# Changing a minibinder against a bacterial acyl carrier protein

The target is a bacterial acyl carrier protein.

Target sequence: MKTEIRYGINAIRELLRATGRTPGDIFTEGFDPRDVDFGLSIIWAGLLWQNRDLTVEEVGDFCDEEDGRYVALIGEATEKLISAFRRSFGLKDDEESEGKN

Starting binder: QIRIRRKRFNVIDRYRIDVQAAKEGNVSDAYVEVTDLETGESVIFDLRYVNGSAVGIDASKEGAPEAYLILFMNMKEIHRVAQ

This is the structural model for those sequences.
């Protein structure tokens, strides 16, 4: 299984469908990685761009193949998810950016 | 009128979180330092809130997945300090 995690808008959409949580909800509330239902959903959404037919169960089985794989993947997933939601106004003050670029 | 808040706490005996938040009107910033006490390395996050809603986050470095996880595990407490 390819393990490069990436969050495009379709991945975020699928995560919303699977969990009911928006990006803003995730950033505001955080999550506990011991909640493997949510944690596997995050990892799964990040792997969909390389395999559209991937299931959450397959991700869970993949994590079970090696001790520590789940923690490594959920860590990478949270970092990549943050990158997808980066704080960027194009402005340092609300008015300075011509962030319309 | 700027209001400053600070909080420090440990997570799983290995990580320390230091939060300093400043609020002015409807905007606040939370400056969060996650320190790995075994290595001494830190990652600093800057979270911005408008009207109580998180609108962005920046980090001082990438490639530190455990620090990001520790941040997300504690987002509710960080949010509370930032309000």
């Amino acid at each position: 299984m390819k393990t490069e995690i990436r969050y495009g808008i379709n991945a975020i959409r699928e995560l919303l469908r699977a969990t009911g949580r928006t990006p803003g909800d995730i950033f505001t509330e955080g999550f506990d990685p011991r909640d493997v239902d949510f944690g596997l959903s995050i990892i799964w959404a990040g792997l969909l761009w390389q395999n559209r037919d991937l299931t959450v169960e397959e991700v869970g089985d993949f994590c079970d193949e090696e001790d520590g794989r789940y923690v490594a993947l959920i860590g990478e997933a949270t970092e990549k998810l943050i990158s997808a939601f980066r704080r960027s106004f194009g402005l340092k003050d609300d008015e300075e950016s011509e962030g319309k670029n | 009128q700027i209001r400053i808040r600070r909080k420090r706490f440990n997570v799983i005996d290995r990580y320390r979180i230091d939060v300093q938040a400043a609020k002015e009107g409807n905007v606040s910033d939370a400056y969060v330092e996650v320190t790995d006490l075994e290595t001494g390395e830190s990652v600093i996050f800057d979270l911005r809130y408008v009207n109580g809603s998180a609108v962005g986050i920046d980090a001082s470095k990438e490639g530190a997945p455990e620090a990001y996880l520790i941040l997300f595990m504690n987002m509710k407490e960080i949010h509370r300090v930032a309000q």

All structures and outcomes here come from structure prediction, not laboratory measurement.

## Design 1

Problem: The starting binder has no reliable placement on the target. What does I57Y/D58N do in its fifth strand?

Solution: The design is inferior by the score and is dropped. It also lacks a reliable placement, so contacts cannot explain the difference.

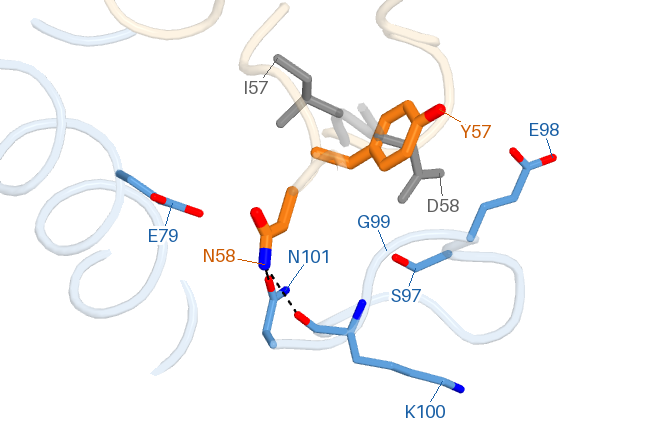
I57Y/D58N near target E79 and S97 to N101, with the old binder overlaid on the new pose, old side chains gray, new ones orange and target residues blue. The close-ups each come from a single predicted structure, whose polar contacts are dashed; a bond that most other predictions lack is treated as absent in the text.

## Design 2

Problem: Binder R48 (fourth strand), E62 (loop) and F72 (helix) have no established partners. How does R48Y/E62K/F72Y fare?

Solution: It is computed to be unfavorable, and the parent sequence stays. The docking remains uncertain, leaving the cause unknown.

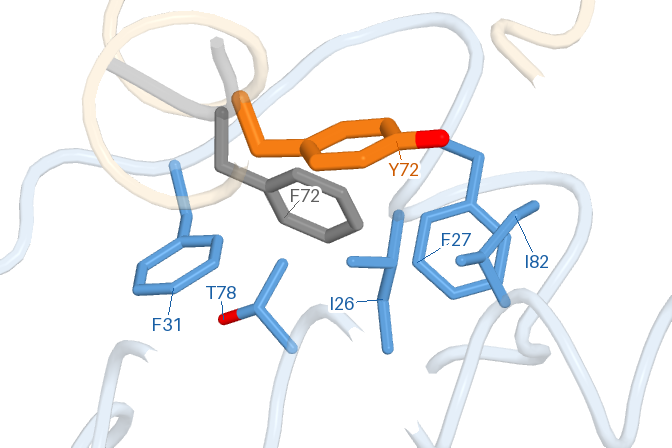
F72Y beside target I26, F27, F31, T78 and I82.

## Design 3

Problem: Y68, in the binder's helix, likewise has no established partner. What follows from Y68A?

Solution: The modelled interaction gets stronger, and this becomes the parent sequence. The binder now docks convincingly, with A68 against target T78 and E79. A methyl group probably lets the helices approach where tyrosine's ring would not fit.

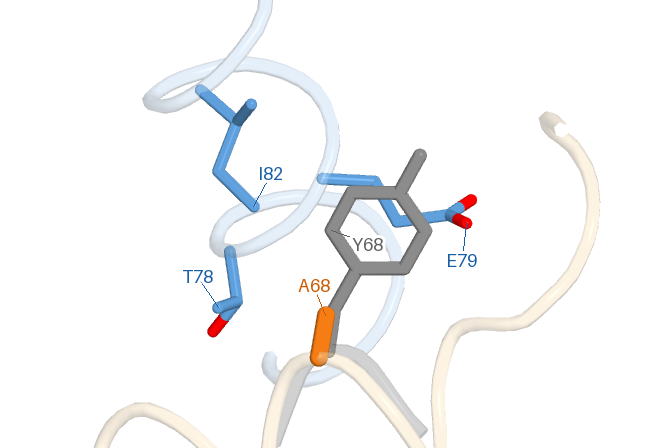
Y68A with target T78, E79 and I82.

## Design 4

Problem: Binder loop residue A64 makes a backbone hydrogen bond to target E79. What is the effect of A64F?

Solution: The design is far inferior by the score and is discarded. Its placement becomes unreliable. The ring may be hard to accommodate in this particular parent sequence, though the contacts do not show why.

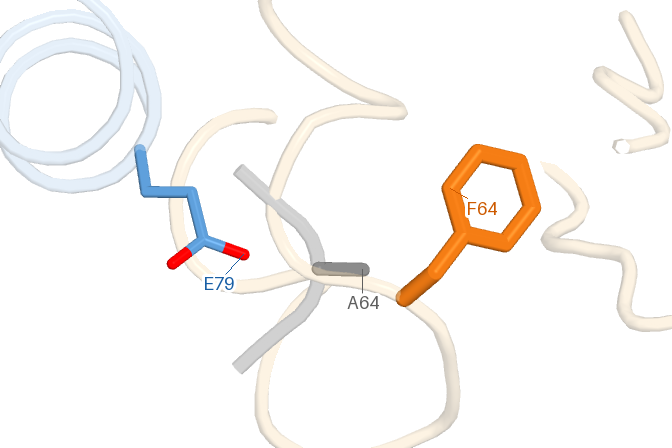
A64F near target E79, overlaid on the parent's pose.

## Design 5

Problem: Binder R48 has no lasting target contact, A64 bonds to target E79, and the helix's K76 lies against target E29. What about R48E/A64H/K76Q?

Solution: The modelled interaction gets much weaker, so the parent sequence stands. No dependable docking remains. Removing a positive charge beside target E29 could contribute, but the changes cannot be separated.

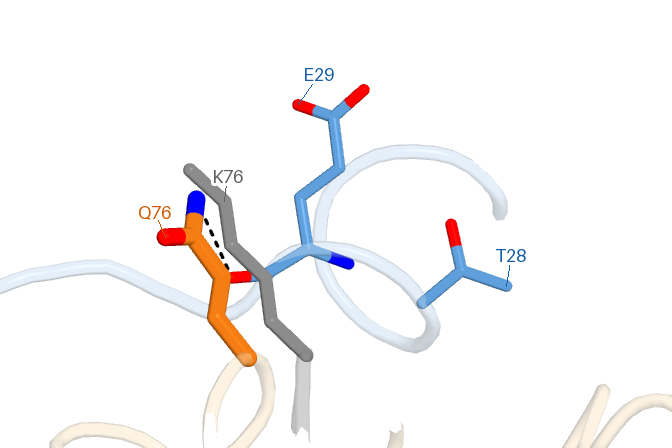
K76Q near target T28 and E29.

## Design 6

Problem: Binder R48 has no regular partner, G56 in the fifth strand grazes target F27 and F89, and the helix's L69 meets target P33 and I74. How does R48L/G56W/L69Q compare?

Solution: It is computed to be highly unfavorable and is set aside. The binder loses its defined position. Tryptophan may crowd the strand, or polar glutamine may suit a nonpolar patch poorly.

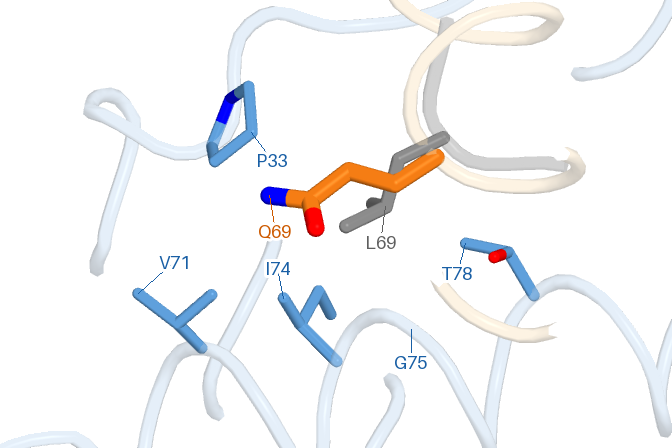
L69Q with target P33, V71, I74, G75 and T78.

## Design 7

Problem: Binder L47, in the fourth strand, brushes target F27. In the helix, P65 meets target G75, and L69 meets target P33 and I74. What does L47I/P65R/L69V do?

Solution: Superior by the score, it becomes the parent sequence. I47 has no lasting contact, R65 lies along target G75, E76 and E79, and V69 touches target T78. Binder A54 gains a backbone hydrogen bond to target T28 and binder M75 reaches target E29, while hydrogen bonds from binder A64 and H79 disappear. The binder seems to reseat, and no single change can be credited.

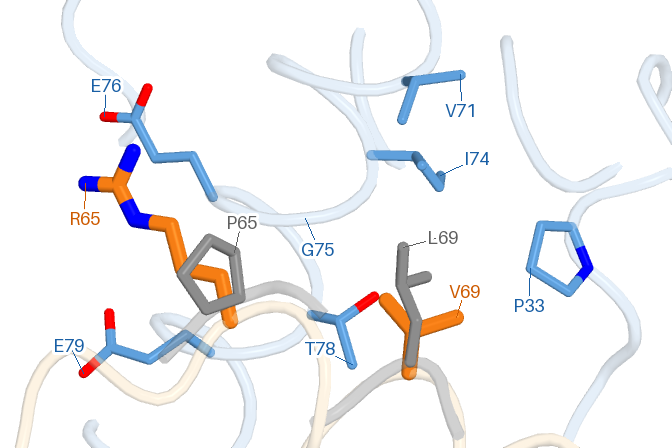
L69V/P65R with target P33, I74, G75, E76, T78 and E79.

## Design 8

Problem: Binder G56 skims target F85 and R87, while R65 covers target G75, E76 and E79. What comes of G56E/R65A?

Solution: The modelled interaction gets weaker, and neither change is kept. E56 reaches target K92, and A65 retains only target G75. Binder A64 regains its bond to target E79, and binder M75 meets target T28. Glutamate may fit poorly in glycine's place, but its effect is not isolated.

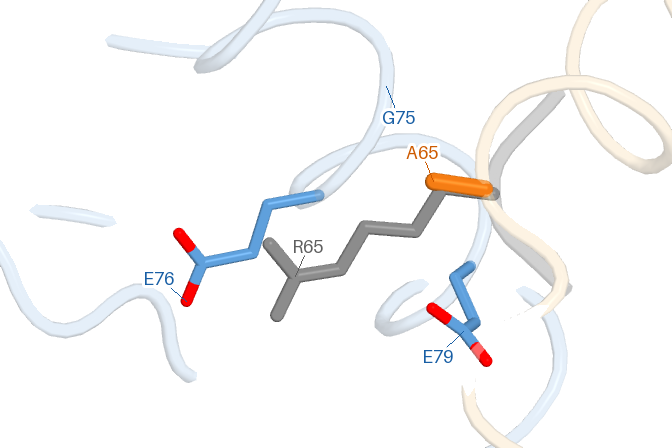
R65A beside target G75, E76 and E79.

## Design 9

Problem: Binder A54, in the fifth strand, rests on target F27 and bonds through its backbone to target T28. G56 skims target F85 and R87, and V69 touches target T78. How does A54V/G56E/V69L fare?

Solution: By the score it is far inferior, leaving the parent sequence in place. The docking becomes uncertain. All three side chains grow, and added bulk on the strand may push it off the target.

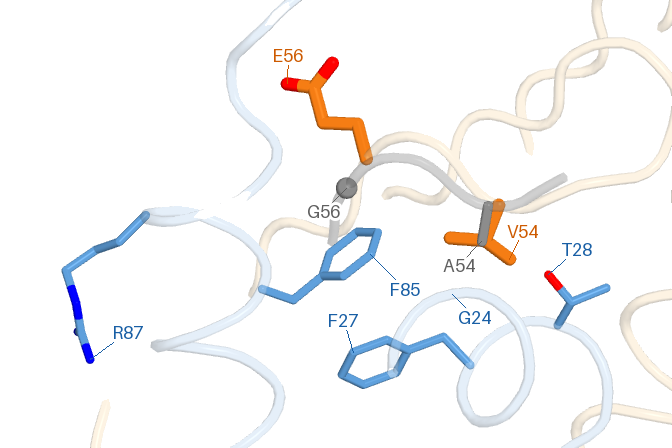
A54V/G56E near target G24, F27, T28, F85 and R87.

## Design 10

Problem: Binder strand residues D46 and S53 lightly touch target R87 and T28 respectively, and A64 now only grazes target E79. What does D46E/S53R/A64F bring?

Solution: This combination is computed to be favorable and is carried forward. E46 has no regular partner, but R53 meets target G24 and forms a salt bridge with target D25. F64 lies against target E79 and I82, with a backbone hydrogen bond to the glutamate. Charge pairing and ring burial may both help. Since A64F alone is unfavorable in Design 4, its effect apparently depends on the surrounding sequence.

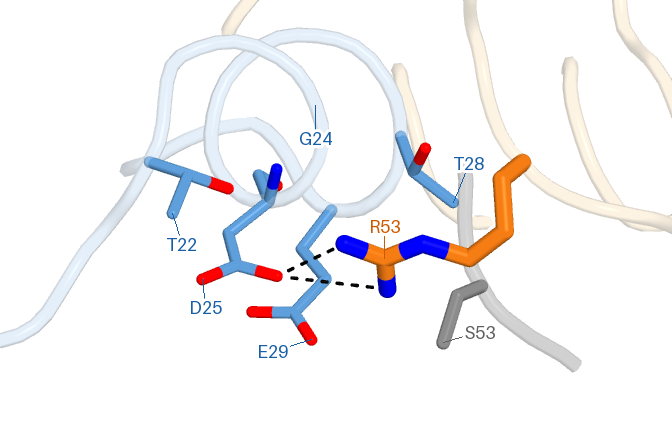
S53R with target T22, G24, D25, T28 and E29.

## Design 11

Problem: Binder F45, in the fourth strand, touches target I82, and E62 forms a salt bridge with target R86. R65 spans target G75, E76 and E79, pairing with the last but lying near the like charge of target K80. What happens with F45M/E62M/R65I?

Solution: The modelled interaction weakens greatly, and the design is dropped. No reliable placement survives. Removing two salt bridges and an aromatic contact together may be too costly.

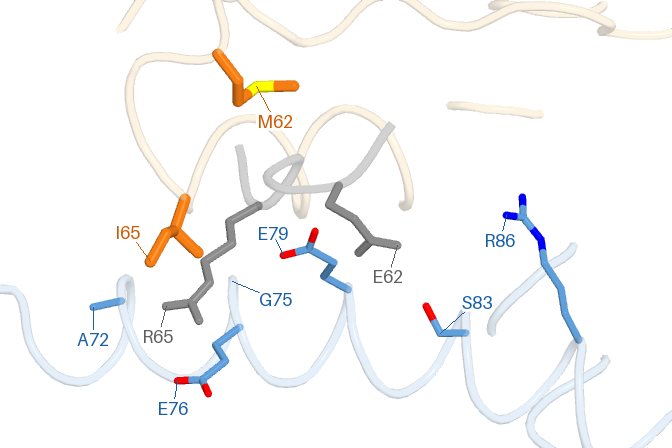
R65I/E62M near target G75, E76, E79, S83 and R86.

## Design 12

Problem: Binder Y31, in the third strand, has no consistent target contact. What does Y31F do?

Solution: The design is about level by the score, and the parent sequence is retained. The phenylalanine finds no partner either, so the hydroxyl seems unimportant to the interface.

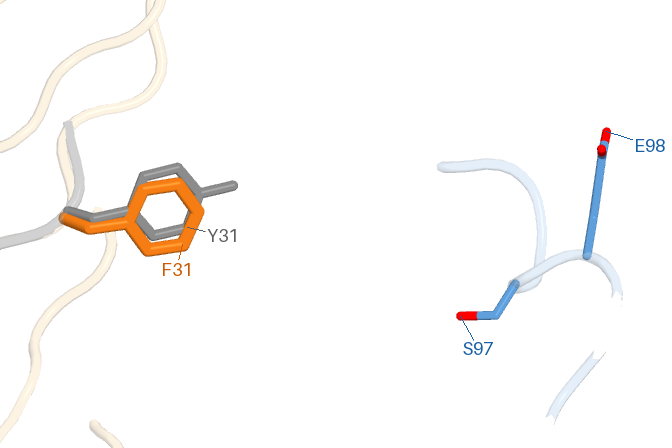
Y31F with target S97 and E98.

## Design 13

Problem: Binder A59, in the fifth strand, brushes target R86. F64 engages target E79 and I82, and R65 spans target G75, E76 and E79. How does A59W/F64N/R65N compare?

Solution: It is computed to be very unfavorable and is not kept. The binder's position becomes doubtful. Lost nonpolar contact at position 64 or crowding by tryptophan could be responsible.

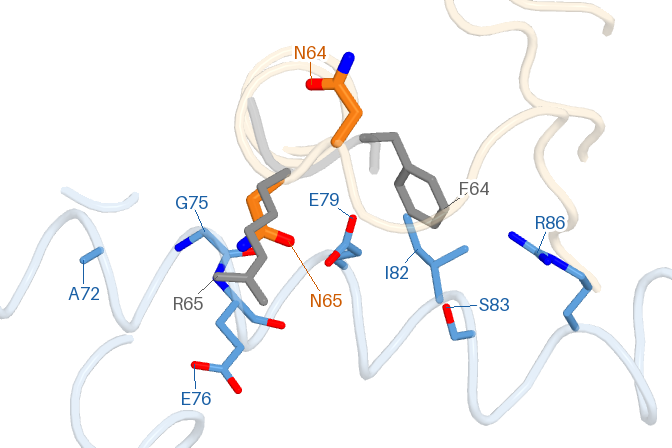
R65N/F64N near target G75, E76, E79 and I82, overlaid on the parent's pose.

## Design 14

Problem: Binder R65 pairs with target E79 near target K80. F72 touches target I26, F27, F31, T78 and I82, and shares a backbone hydrogen bond with target F31. What results from R65A/F72V?

Solution: The modelled interaction gets stronger, giving a new parent sequence. A65 meets target G75 and E79. V72 keeps target F27, F31, T78 and the hydrogen bond. Binder M75 gains target T28, while binder F45 leaves target I82. Smaller side chains may let the helix settle better, with less repulsion from target K80. R65A also appears in the inferior Design 8, so it cannot take the credit alone.

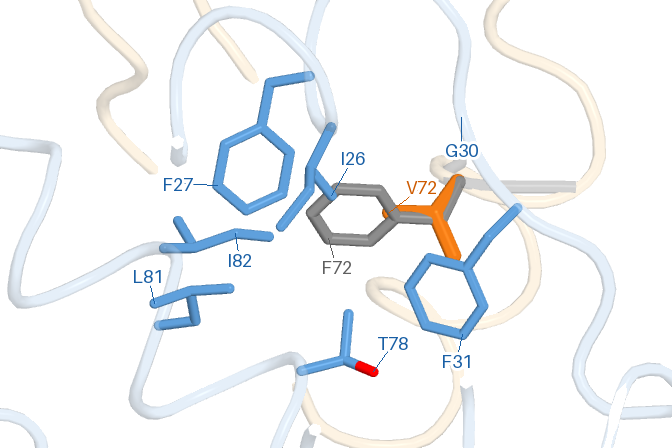
F72V among target I26, F27, F31, T78 and I82.

## Design 15

Problem: Binder D29, in the third strand, has no lasting target contact, and E62 now only skims target E79. What is the effect of D29L/E62F?

Solution: The design is far inferior by the score and is discarded. Neither new residue gains a partner. Binder A68 reaches target E79, but binder M75 loses target T28 and E29. Exchanging two charges for poorly buried nonpolar groups may be costly, though the contacts explain little of so large a drop.

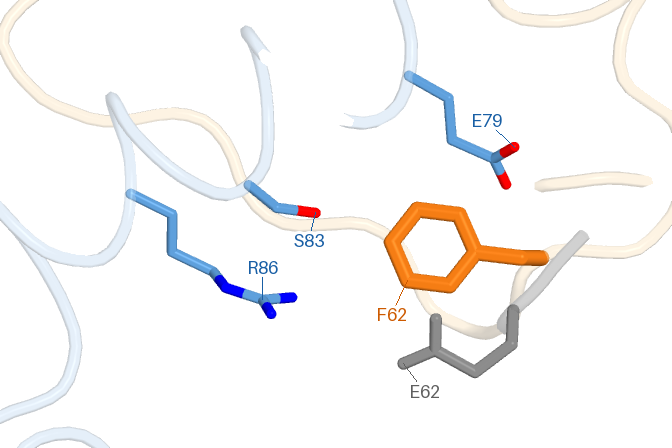
E62F near target E79, S83 and R86.

## Design 16

Problem: Binder E62 skims target E79, and A68 rests on target T78. How does E62V/A68S fare?

Solution: It is computed to be unfavorable, so the parent sequence stays. V62 remains peripheral, S68 touches target T78 and E79, and binder A65 loses the latter. A hydroxyl may suit this snug site poorly, or the lost charge may matter.

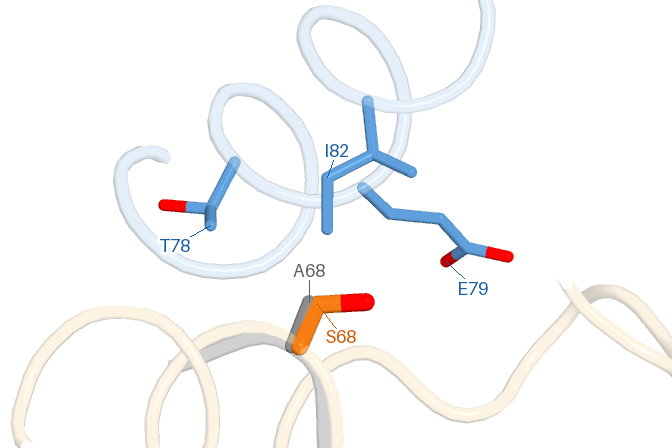
A68S with target T78, E79 and I82.

## Design 17

Problem: With binder A68 resting on target T78, what does A68H do alone?

Solution: The modelled interaction gets weaker, and alanine is retained. H68 meets target E79 and I82, and binder V69 touches target T78. Binder F64 loses its hydrogen bond and its contacts with target E79 and I82, suggesting that histidine's ring displaces it.

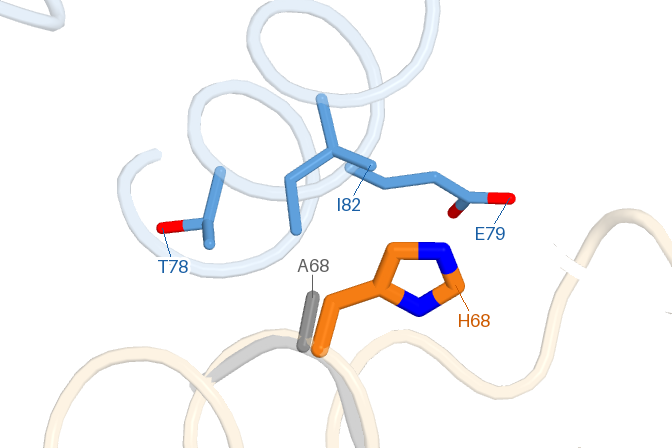
A68H with target T78, E79 and I82.

## What the predictions favor

The best overall is Design 14, far superior to the start by the score and with a confidently predicted interface. It carries D46E/L47I/S53R/A64F/P65A/Y68A/L69V/F72V.

Final binder: QIRIRRKRFNVIDRYRIDVQAAKEGNVSDAYVEVTDLETGESVIFEIRYVNGRAVGIDASKEGFAEAAVILVMNMKEIHRVAQ

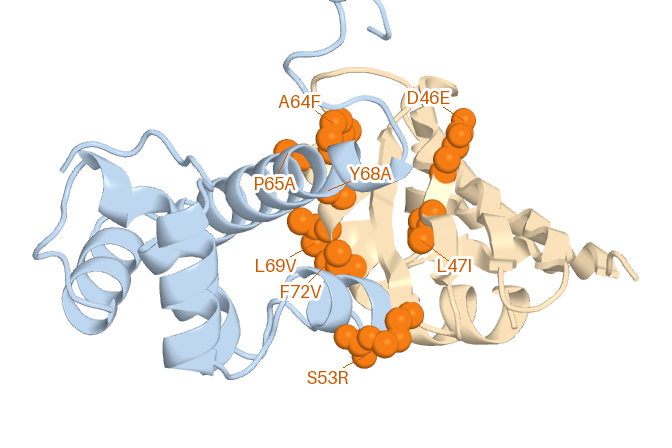
The final complex, with the target pale blue, the binder pale orange and side chains that differ from the start as orange spheres.

The predictions favor compact side chains where the binder's helix meets the target. Alanine at binder position 68, against target T78, has the clearest support, outperforming tyrosine and histidine in single changes. Binder A65 faces target G75 and E79, and binder V72 sits against target F27, F31 and T78. Further along, binder M73 meets target P33, M75 covers target F27 to G30, K76 meets target E29, and H79 meets target T28.

Nonpolar binder residues A54, I57 and F64 together cover target F27, I82 and F85. Backbone hydrogen bonds join binder A54 to target T28, binder G63 and F64 to target E79, and binder V72 to target F31. Complementary charges complete the site, with binder R53 pairing with target D25 and binder D58 with target R86.

The main thing to avoid is a ring at binder position 68. Enlarging binder A54, G56 or A59, or replacing binder E62, also accompanies weaker predicted binding, although each is tested only alongside other changes.